A nanobody against an Acanthamoeba ADF-H domain

Our target is an ADF-H domain-containing protein from Acanthamoeba castellanii, and the binder is a 125-residue nanobody.

Target sequence: MSIVSGTGAVHLTDDVRSAVVAVSKRYHFTTTTSASDNSPLFVPFCTLKFVDGKQSCLTIDTVSATTPASSSSSDSGSEMAAATWESLVASLPRDQCRMAVAQMPWRAHADGVVRSRLVFILWAPEATSTKERMVASMFAKGAKGLIDQWGAGMSLPIQAAGVDDLALEDVEDKIRAKATVK

Starting nanobody: QVQLVETGGGLVQTGGSLRLSCKASGRTFGIAAIGWFRQAPGKERDFVAKIIIVVDIKTYADSVKGRFTISRDNASNMVYLLMNNLKPEDTAVYYCAAITGGVVTISNREEFNYWGQGTQVTVSS

Modelled complex:
């Protein structure tokens, strides 16, 4: 376990920092022009779990990886977003809390341009105890603070108790509601 | 369409060191992770170490922590396993394996898509 930042009540491992930095990059929206086989993989999302026996320490649960070749066309950006989101939702256990960080592509209605937004998810499903959900909620603000620091920007917070709270259209609407260009 | 070739195996005395190399060729830009596994005769294949390339996250089996180091050279598509303080129980055929990209979740339990031919490591008393 790596040295933990001194931000108070919550600790994130060095692996979390590495994953957050990777998710914060927007490779899949800018690397499209000439060399799909030469393009580096990018990391659409990662999920975090509490370390067993340490409720204030979070480590990596999953890291996704994808190629930018499927994201280079205008239509494939929306299809990649849906497939990525389905994979993220599938990775969330129904009986344990998680946190997640995702780079979400979205298309503005006004100009049709694909943009991206960093999203922070607190996954606190109904099948967990009230105590477990309260503990996860207590550490979520601190975890998001470190994640925003490492990602050099303010992630959009989402709290979910079930899959219905993570409908892609609803998340896209939340992103659009906060955007300058809608 | 990834090919993996292991080199660097051999005979070494207890306490000695070896460095295994895994050279990837073919469509290597899609490789998300490289792992090392080992198999002694009559035993199941065991996880040794992996590197999740996209995030440079390294994980190790408990039996090798502190003794083995996985590393990567991006320029040459080489992944290395430096094995220090070798013990007779480290004797096995060592395999390099890869996970190729796509929309996938990478975890400690992911199945690896591509495998090398293996290289023998023998640690004598």

The site centres on a target strand running from Ile60 to Ser64, with neighbouring helices and loops. At the start, the binder's CDR3 lies along it: Val104 and Ile106 form backbone hydrogen bonds with target Ala65 and Val63, and Thr105 rests on Thr62. From CDR2, Val54, Val55 and Ile57 cover target Leu41, Val43, Val63 and Asp15, while Phe29 of CDR1 meets Asn38. Numbering is sequential along each chain, with no antibody scheme.

All the structures and binding effects here come from a prediction model, not from experiments. Each mutant carries substitutions in the binder and is compared with the reference, the best design so far.

1. A32G in CDR1 with V104P in CDR3 is expected to reduce affinity sharply. Ala32 only grazes the target, but Val104 pairs with the backbone of target Ala65, and the mutant has no reliable pose. Proline lacks an amide hydrogen and suits strand pairing poorly, so it is the likelier culprit, although the two substitutions are not separated.

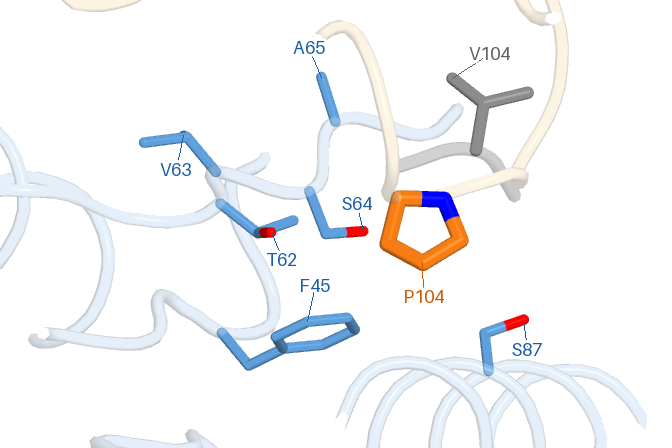
V104P near target Val63, Ser64 and Ala65, with the old side chain gray, the new one orange and target residues blue. Dashes in these pictures mark polar contacts in a single prediction; the description keeps to bonds found in a majority of the models.

2. With I57Y in CDR2, we expect reduced affinity. Tyrosine lies against target Asp15, just as isoleucine does, so the contacts do not explain the loss. Perhaps the larger, flat ring fits this helix surface less well.

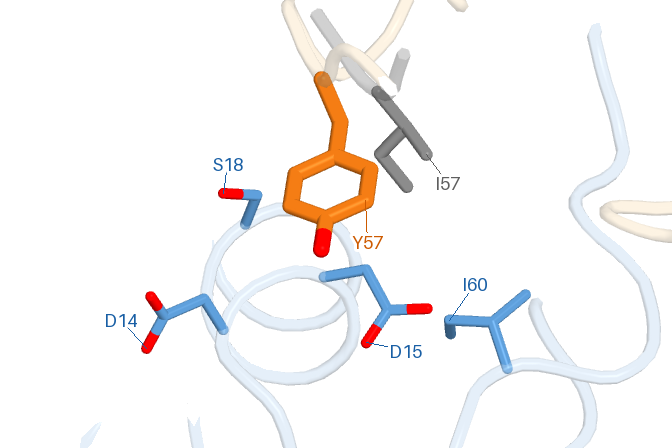
I57Y with target Asp14, Asp15, Ser18 and Ile60.

3. Combining V54A in CDR2 with V103I in CDR3 is expected to leave affinity about the same. The smaller Ala54 keeps target Leu41 but loses Val43. The longer Ile103 turns a glancing contact with target Thr66 into real packing, and binder Gly102 gains backbone hydrogen bonds to Thr66 and Thr67. Loss and gain may cancel, and neither substitution is kept.

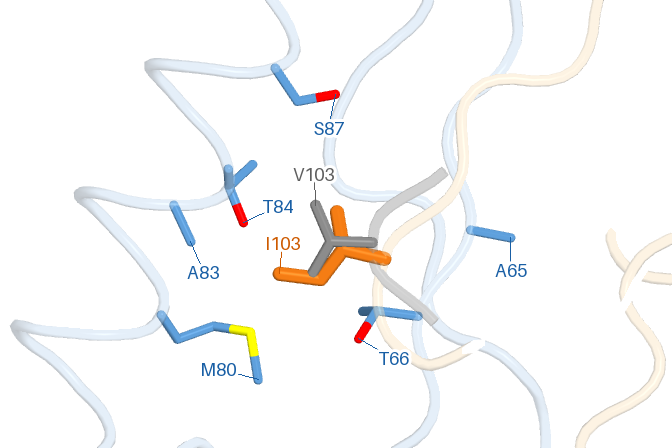
V103I with target Ala65, Thr66, Thr84 and Ser87.

4. I57K, in CDR2, is expected to reduce affinity. Lysine keeps the contact with target Asp15 and adds a salt bridge to it, while binder Val55 gains packing on Ser18 and Ala19. Why is that not enough? An exposed ion pair may not repay the cost of shedding water and restraining a flexible side chain.

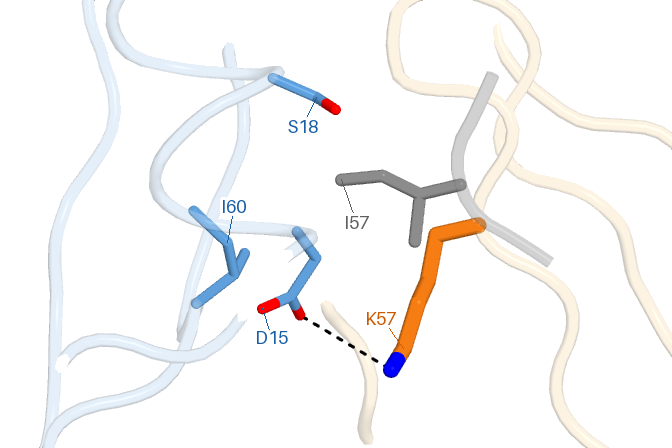
I57K with target Asp15, Ser18 and Ile60.

5. For I57E in CDR2 with G102D and T105I in CDR3, the expected result is a large reduction in affinity. Glu57 adds a hydrogen bond to target Ser18, but puts a negative charge against Asp15. Asp102 bonds through its backbone to target Thr66 and Thr67, where glycine only brushes past. Ile105 spreads from target Thr62 onto Phe45 and Ser87 but forfeits threonine's hydrogen bond to Ser87, and binder Phe29 leaves Asn38. Charge repulsion and the lost hydrogen bond are both plausible causes.

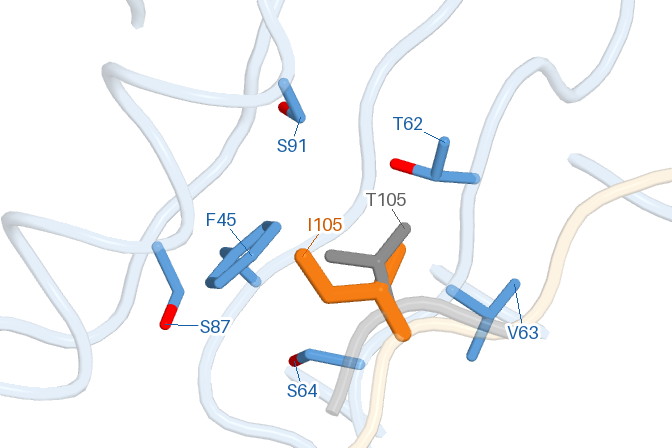
T105I with target Phe45, Thr62, Ser87 and Ser91.

6. V104I, in CDR3, is expected to enhance affinity. Where valine pairs with the backbone of target Ala65, isoleucine pairs with Val63. Its neighbours move too: binder Gly102 now pairs with Ala65 and Ile106 with Asp61, while Val103 and Ile106 pack on Thr62 and Ile60. With one added methylene, CDR3 has slid two residues along the target strand, and the longer run of pairing probably explains the gain. This mutant becomes the reference.

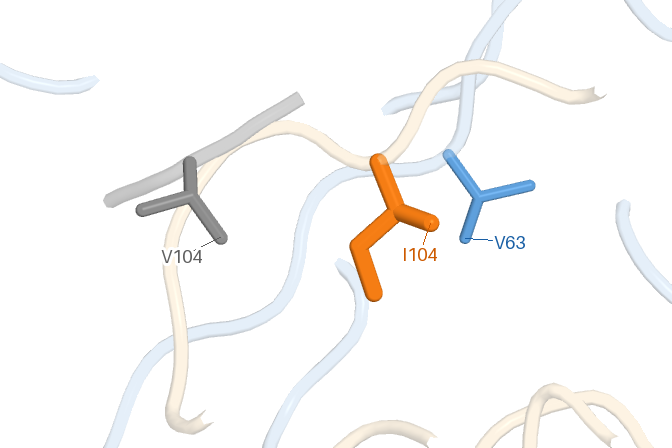
V104I beside target Val63, with the old binder laid onto the new pose.

7. G30R in CDR1, together with I104G and I106S in CDR3, is expected to reduce affinity. Arg30, like the glycine, hardly meets the target. Gly104 loses the backbone bond to target Val63, and Ser106 loses its hold on Ile60 and Asp61. The pose shifts: binder Phe29 finds target Leu41, Thr66 and Pro68, but Val54, Val55 and Gly102 lose contacts. Removing two branched, strand-favouring side chains probably loosens the pairing.

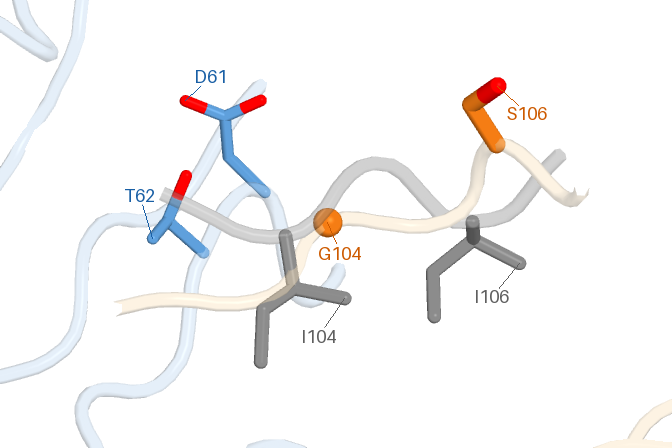
I106S and I104G near target Asp61 and Thr62, with the old binder laid onto the new pose.

8. F29Y in CDR1 makes little difference to expected affinity. Phenylalanine skims the target loop at Asn38, Ser39 and Leu41, and tyrosine skims Pro40 and Leu41, so the added hydroxyl seems to find no useful partner. Binder Ile106 also loses its packing on target Asp61. We keep Phe29.

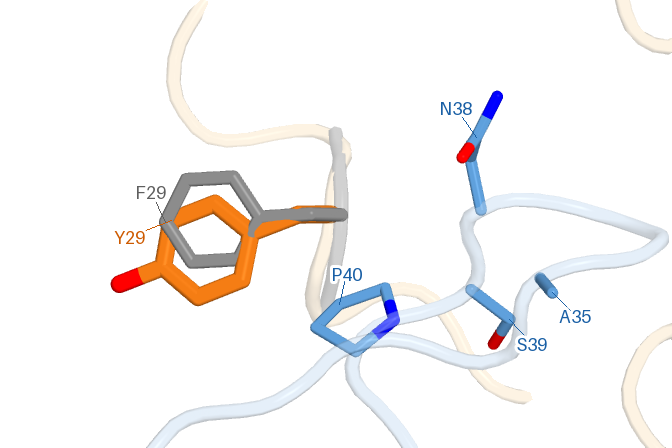
F29Y with target Ala35, Asn38, Ser39 and Pro40.

9. Taken together, I57V in CDR2 and G102K and I104V in CDR3 are expected to reduce affinity. Val57 still touches target Asp15. Lys102 leaves its pairing with target Ala65 for Thr66 and Thr67 and reaches Met80, while Val104 moves from Val63 to Ala65 and binder Ile106 from Asp61 to Val63. We are back in the starting register, without binder Val103 on Thr62 or Ile106 on Ile60. Either CDR3 substitution could drive that slide.

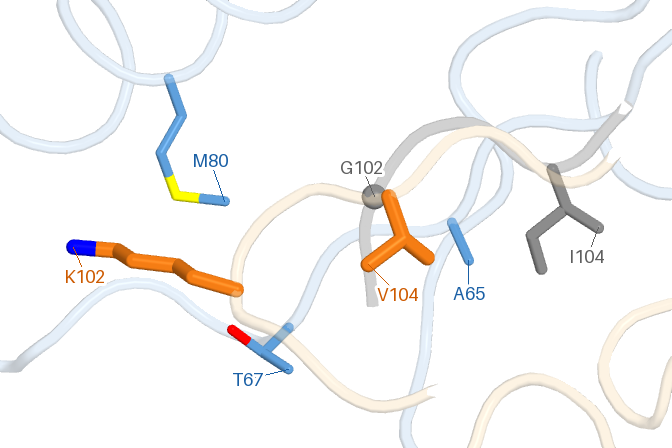
G102K and I104V near target Ala65, Thr67 and Met80, with the old binder laid onto the new pose.

10. F29N and A32Y in CDR1, with V55G in CDR2, are expected to reduce affinity greatly. In the reference, Phe29 and Ala32 touch the target only lightly and Val55 packs on target Val63. The mutant yields no trustworthy pose, so we have no new contacts to read. Losing valine's hydrophobic cover could matter, as could crowding by the tyrosine.

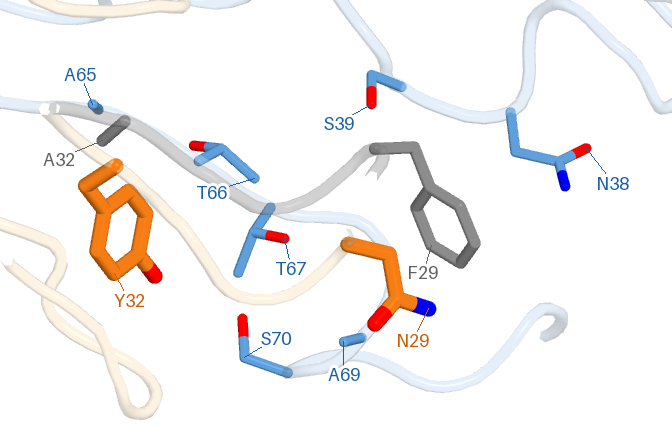
A32Y and F29N near target Asn38, Ser39, Ala65 and Thr67.

11. Reduced affinity is the expectation for G102Y in CDR3. Tyrosine packs on target Met80 and bonds through its backbone to Thr66, but gives up glycine's pairing with Ala65. As the pose shifts, binder Ile104 trades its bond to Val63 for packing on Ala65, and Val103 and Ile106 leave Thr62 and Ile60. This single substitution suggests that the reference's register depends on glycine's small size or backbone freedom.

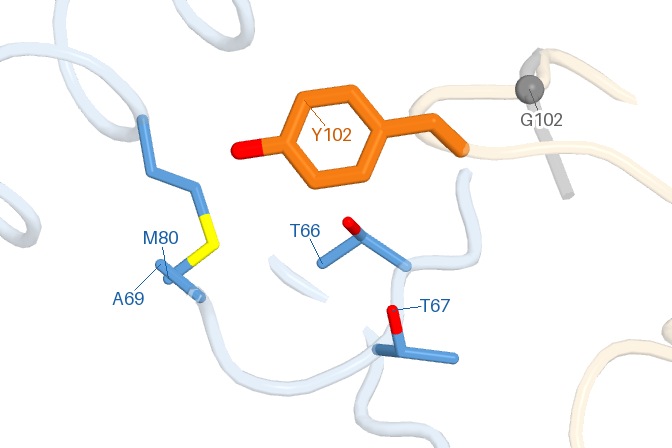
G102Y near target Thr66, Thr67 and Met80, with the old binder laid onto the new pose.

12. G30Q in CDR1, with S107A and N108D in CDR3, is expected to enhance affinity. Gln30 brushes target Thr67 as well as the Leu41 that glycine grazes, and positions 107 and 108 make no lasting target contact before or after. The contacts do not account for the gain, and we cannot credit any one substitution. All three enter the reference.

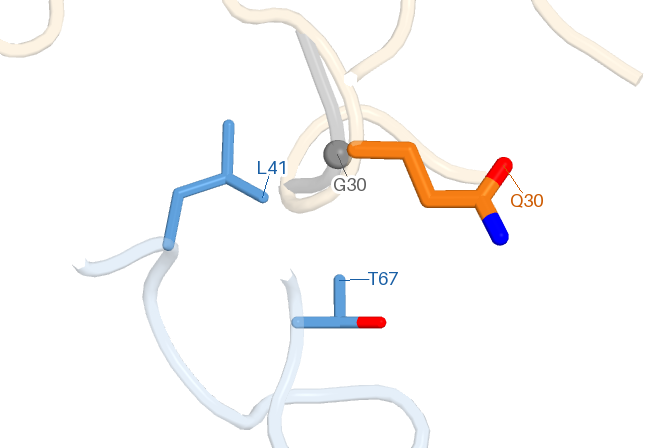
G30Q with target Leu41 and Thr67.

13. For V103Q in CDR3, the model expects reduced affinity. Valine packs on target Thr62, whereas glutamine makes only faint contacts around Ala65, Thr66 and Met80. The pose shifts, with binder Ile104 returning from Val63 to Ala65 and Gly102 moving on to Thr66 and Thr67; Val55 also leaves target Ala19. A branched, nonpolar side chain here seems to hold the register better than a long polar one.

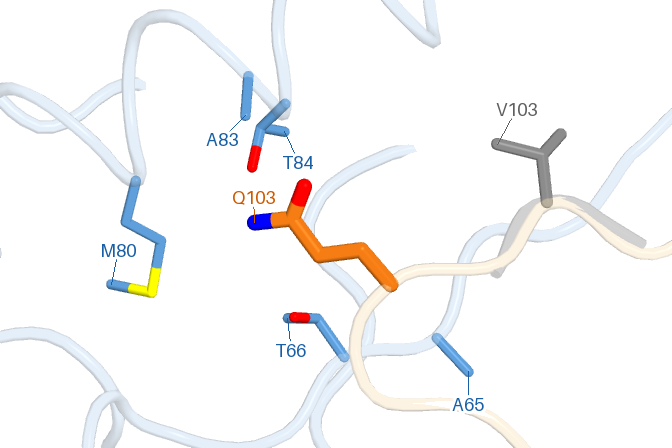
V103Q near target Ala65, Thr66, Met80 and Thr84, with the old binder laid onto the new pose.

14. The CDR3 pair I104V and I106F is expected to reduce affinity severely. The backbone bonds to target Val63 and Asp61 both disappear, as does the packing on Ile60, leaving the two new residues in glancing contact. Binder Val54 also comes off target Ala65. The phenyl ring may be too bulky to let the strands close, though it is not tested alone.

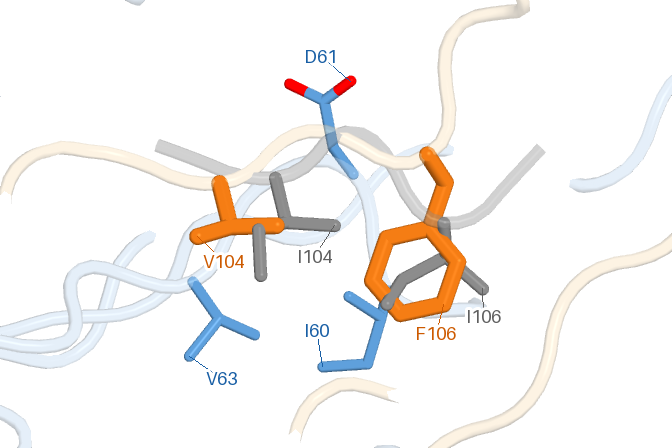
I106F and I104V with target Ile60, Asp61 and Val63.

15. Q30G in CDR1, plus I104V and I106S in CDR3, is expected to reduce affinity. Position 30 stays peripheral. Val104 keeps the backbone bond to target Val63, so valine can occupy this register. Ser106 keeps the pairing with Asp61 and the contact with Ile60, even adding a hydrogen bond to the Ile60 backbone. However, binder Val54 and Val55 lose target Ala65 and Ala19. Thinner hydrophobic packing may be the cost, though removing Gln30 could also contribute.

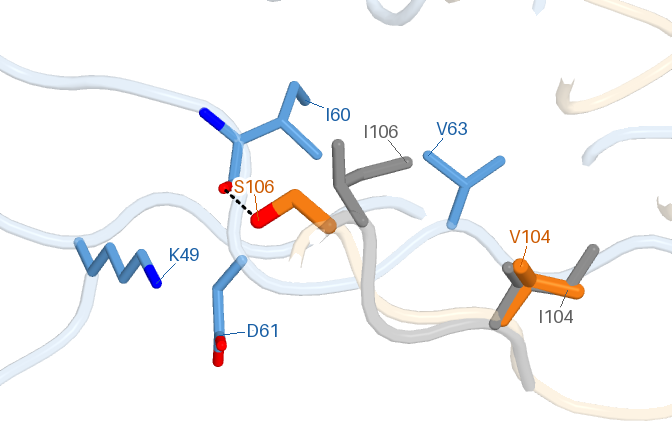
I106S and I104V with target Lys49, Ile60, Asp61 and Val63.

16. With I106V and E110G in CDR3, we expect enhanced affinity. Valine, still branched and nonpolar, preserves isoleucine's packing on target Ile60 and its backbone bond with Asp61. Position 110 has no stable target contact in either form, and binder Val54 and Val55 lose packing on Ala65 and Val43. The contacts offer no explanation for the gain, which could come from either substitution. Both are kept.

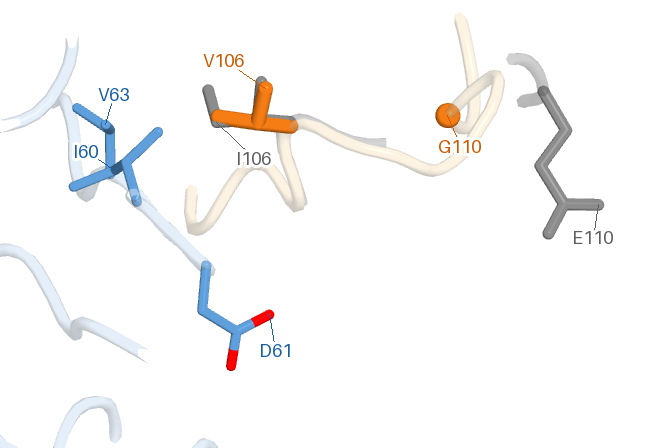
I106V and E110G with target Ile60, Asp61 and Val63.

That mutant is the best design overall. It carries G30Q, V104I, I106V, S107A, N108D and E110G, has a confidently modelled interface, and is expected to bind far more strongly than the starting nanobody.

Final nanobody: QVQLVETGGGLVQTGGSLRLSCKASGRTFQIAAIGWFRQAPGKERDFVAKIIIVVDIKTYADSVKGRFTISRDNASNMVYLLMNNLKPEDTAVYYCAAITGGVITVADRGEFNYWGQGTQVTVSS

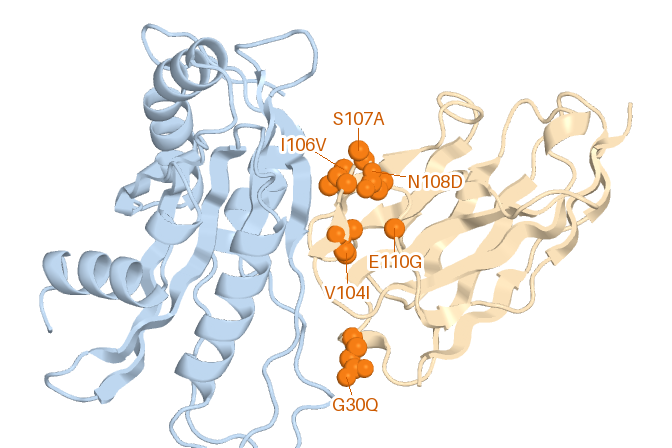
The whole final complex, with the target pale blue, the binder pale orange and side chains that differ from the start as orange spheres.

So what does this target want? The predictions favor a CDR3 paired along its strand, with binder Gly102, Ile104 and Val106 bonded to the backbone of target Ala65, Val63 and Asp61. They favor glycine at 102 and branched side chains after it: Val103 on target Phe45 and Thr62, isoleucine at 104, Thr105 on Thr62, and valine or isoleucine at 106 on Ile60. Beside this strand, they favor compact hydrophobic residues in CDR2, with Val54 on target Leu41 and Val43, Val55 on Ala19 and Val63, and Ile57 on Asp15 and Ile60.

They argue against a large side chain at binder position 102, glutamine at 103, and lysine or tyrosine at 57. Proline or glycine at 104 and serine or phenylalanine at 106 also look unfavorable, though we see them only in combinations. In these models, an extra salt bridge or hydrogen bond does not ensure a gain, and keeping the strand in register with its hydrophobic packing intact is the better guide.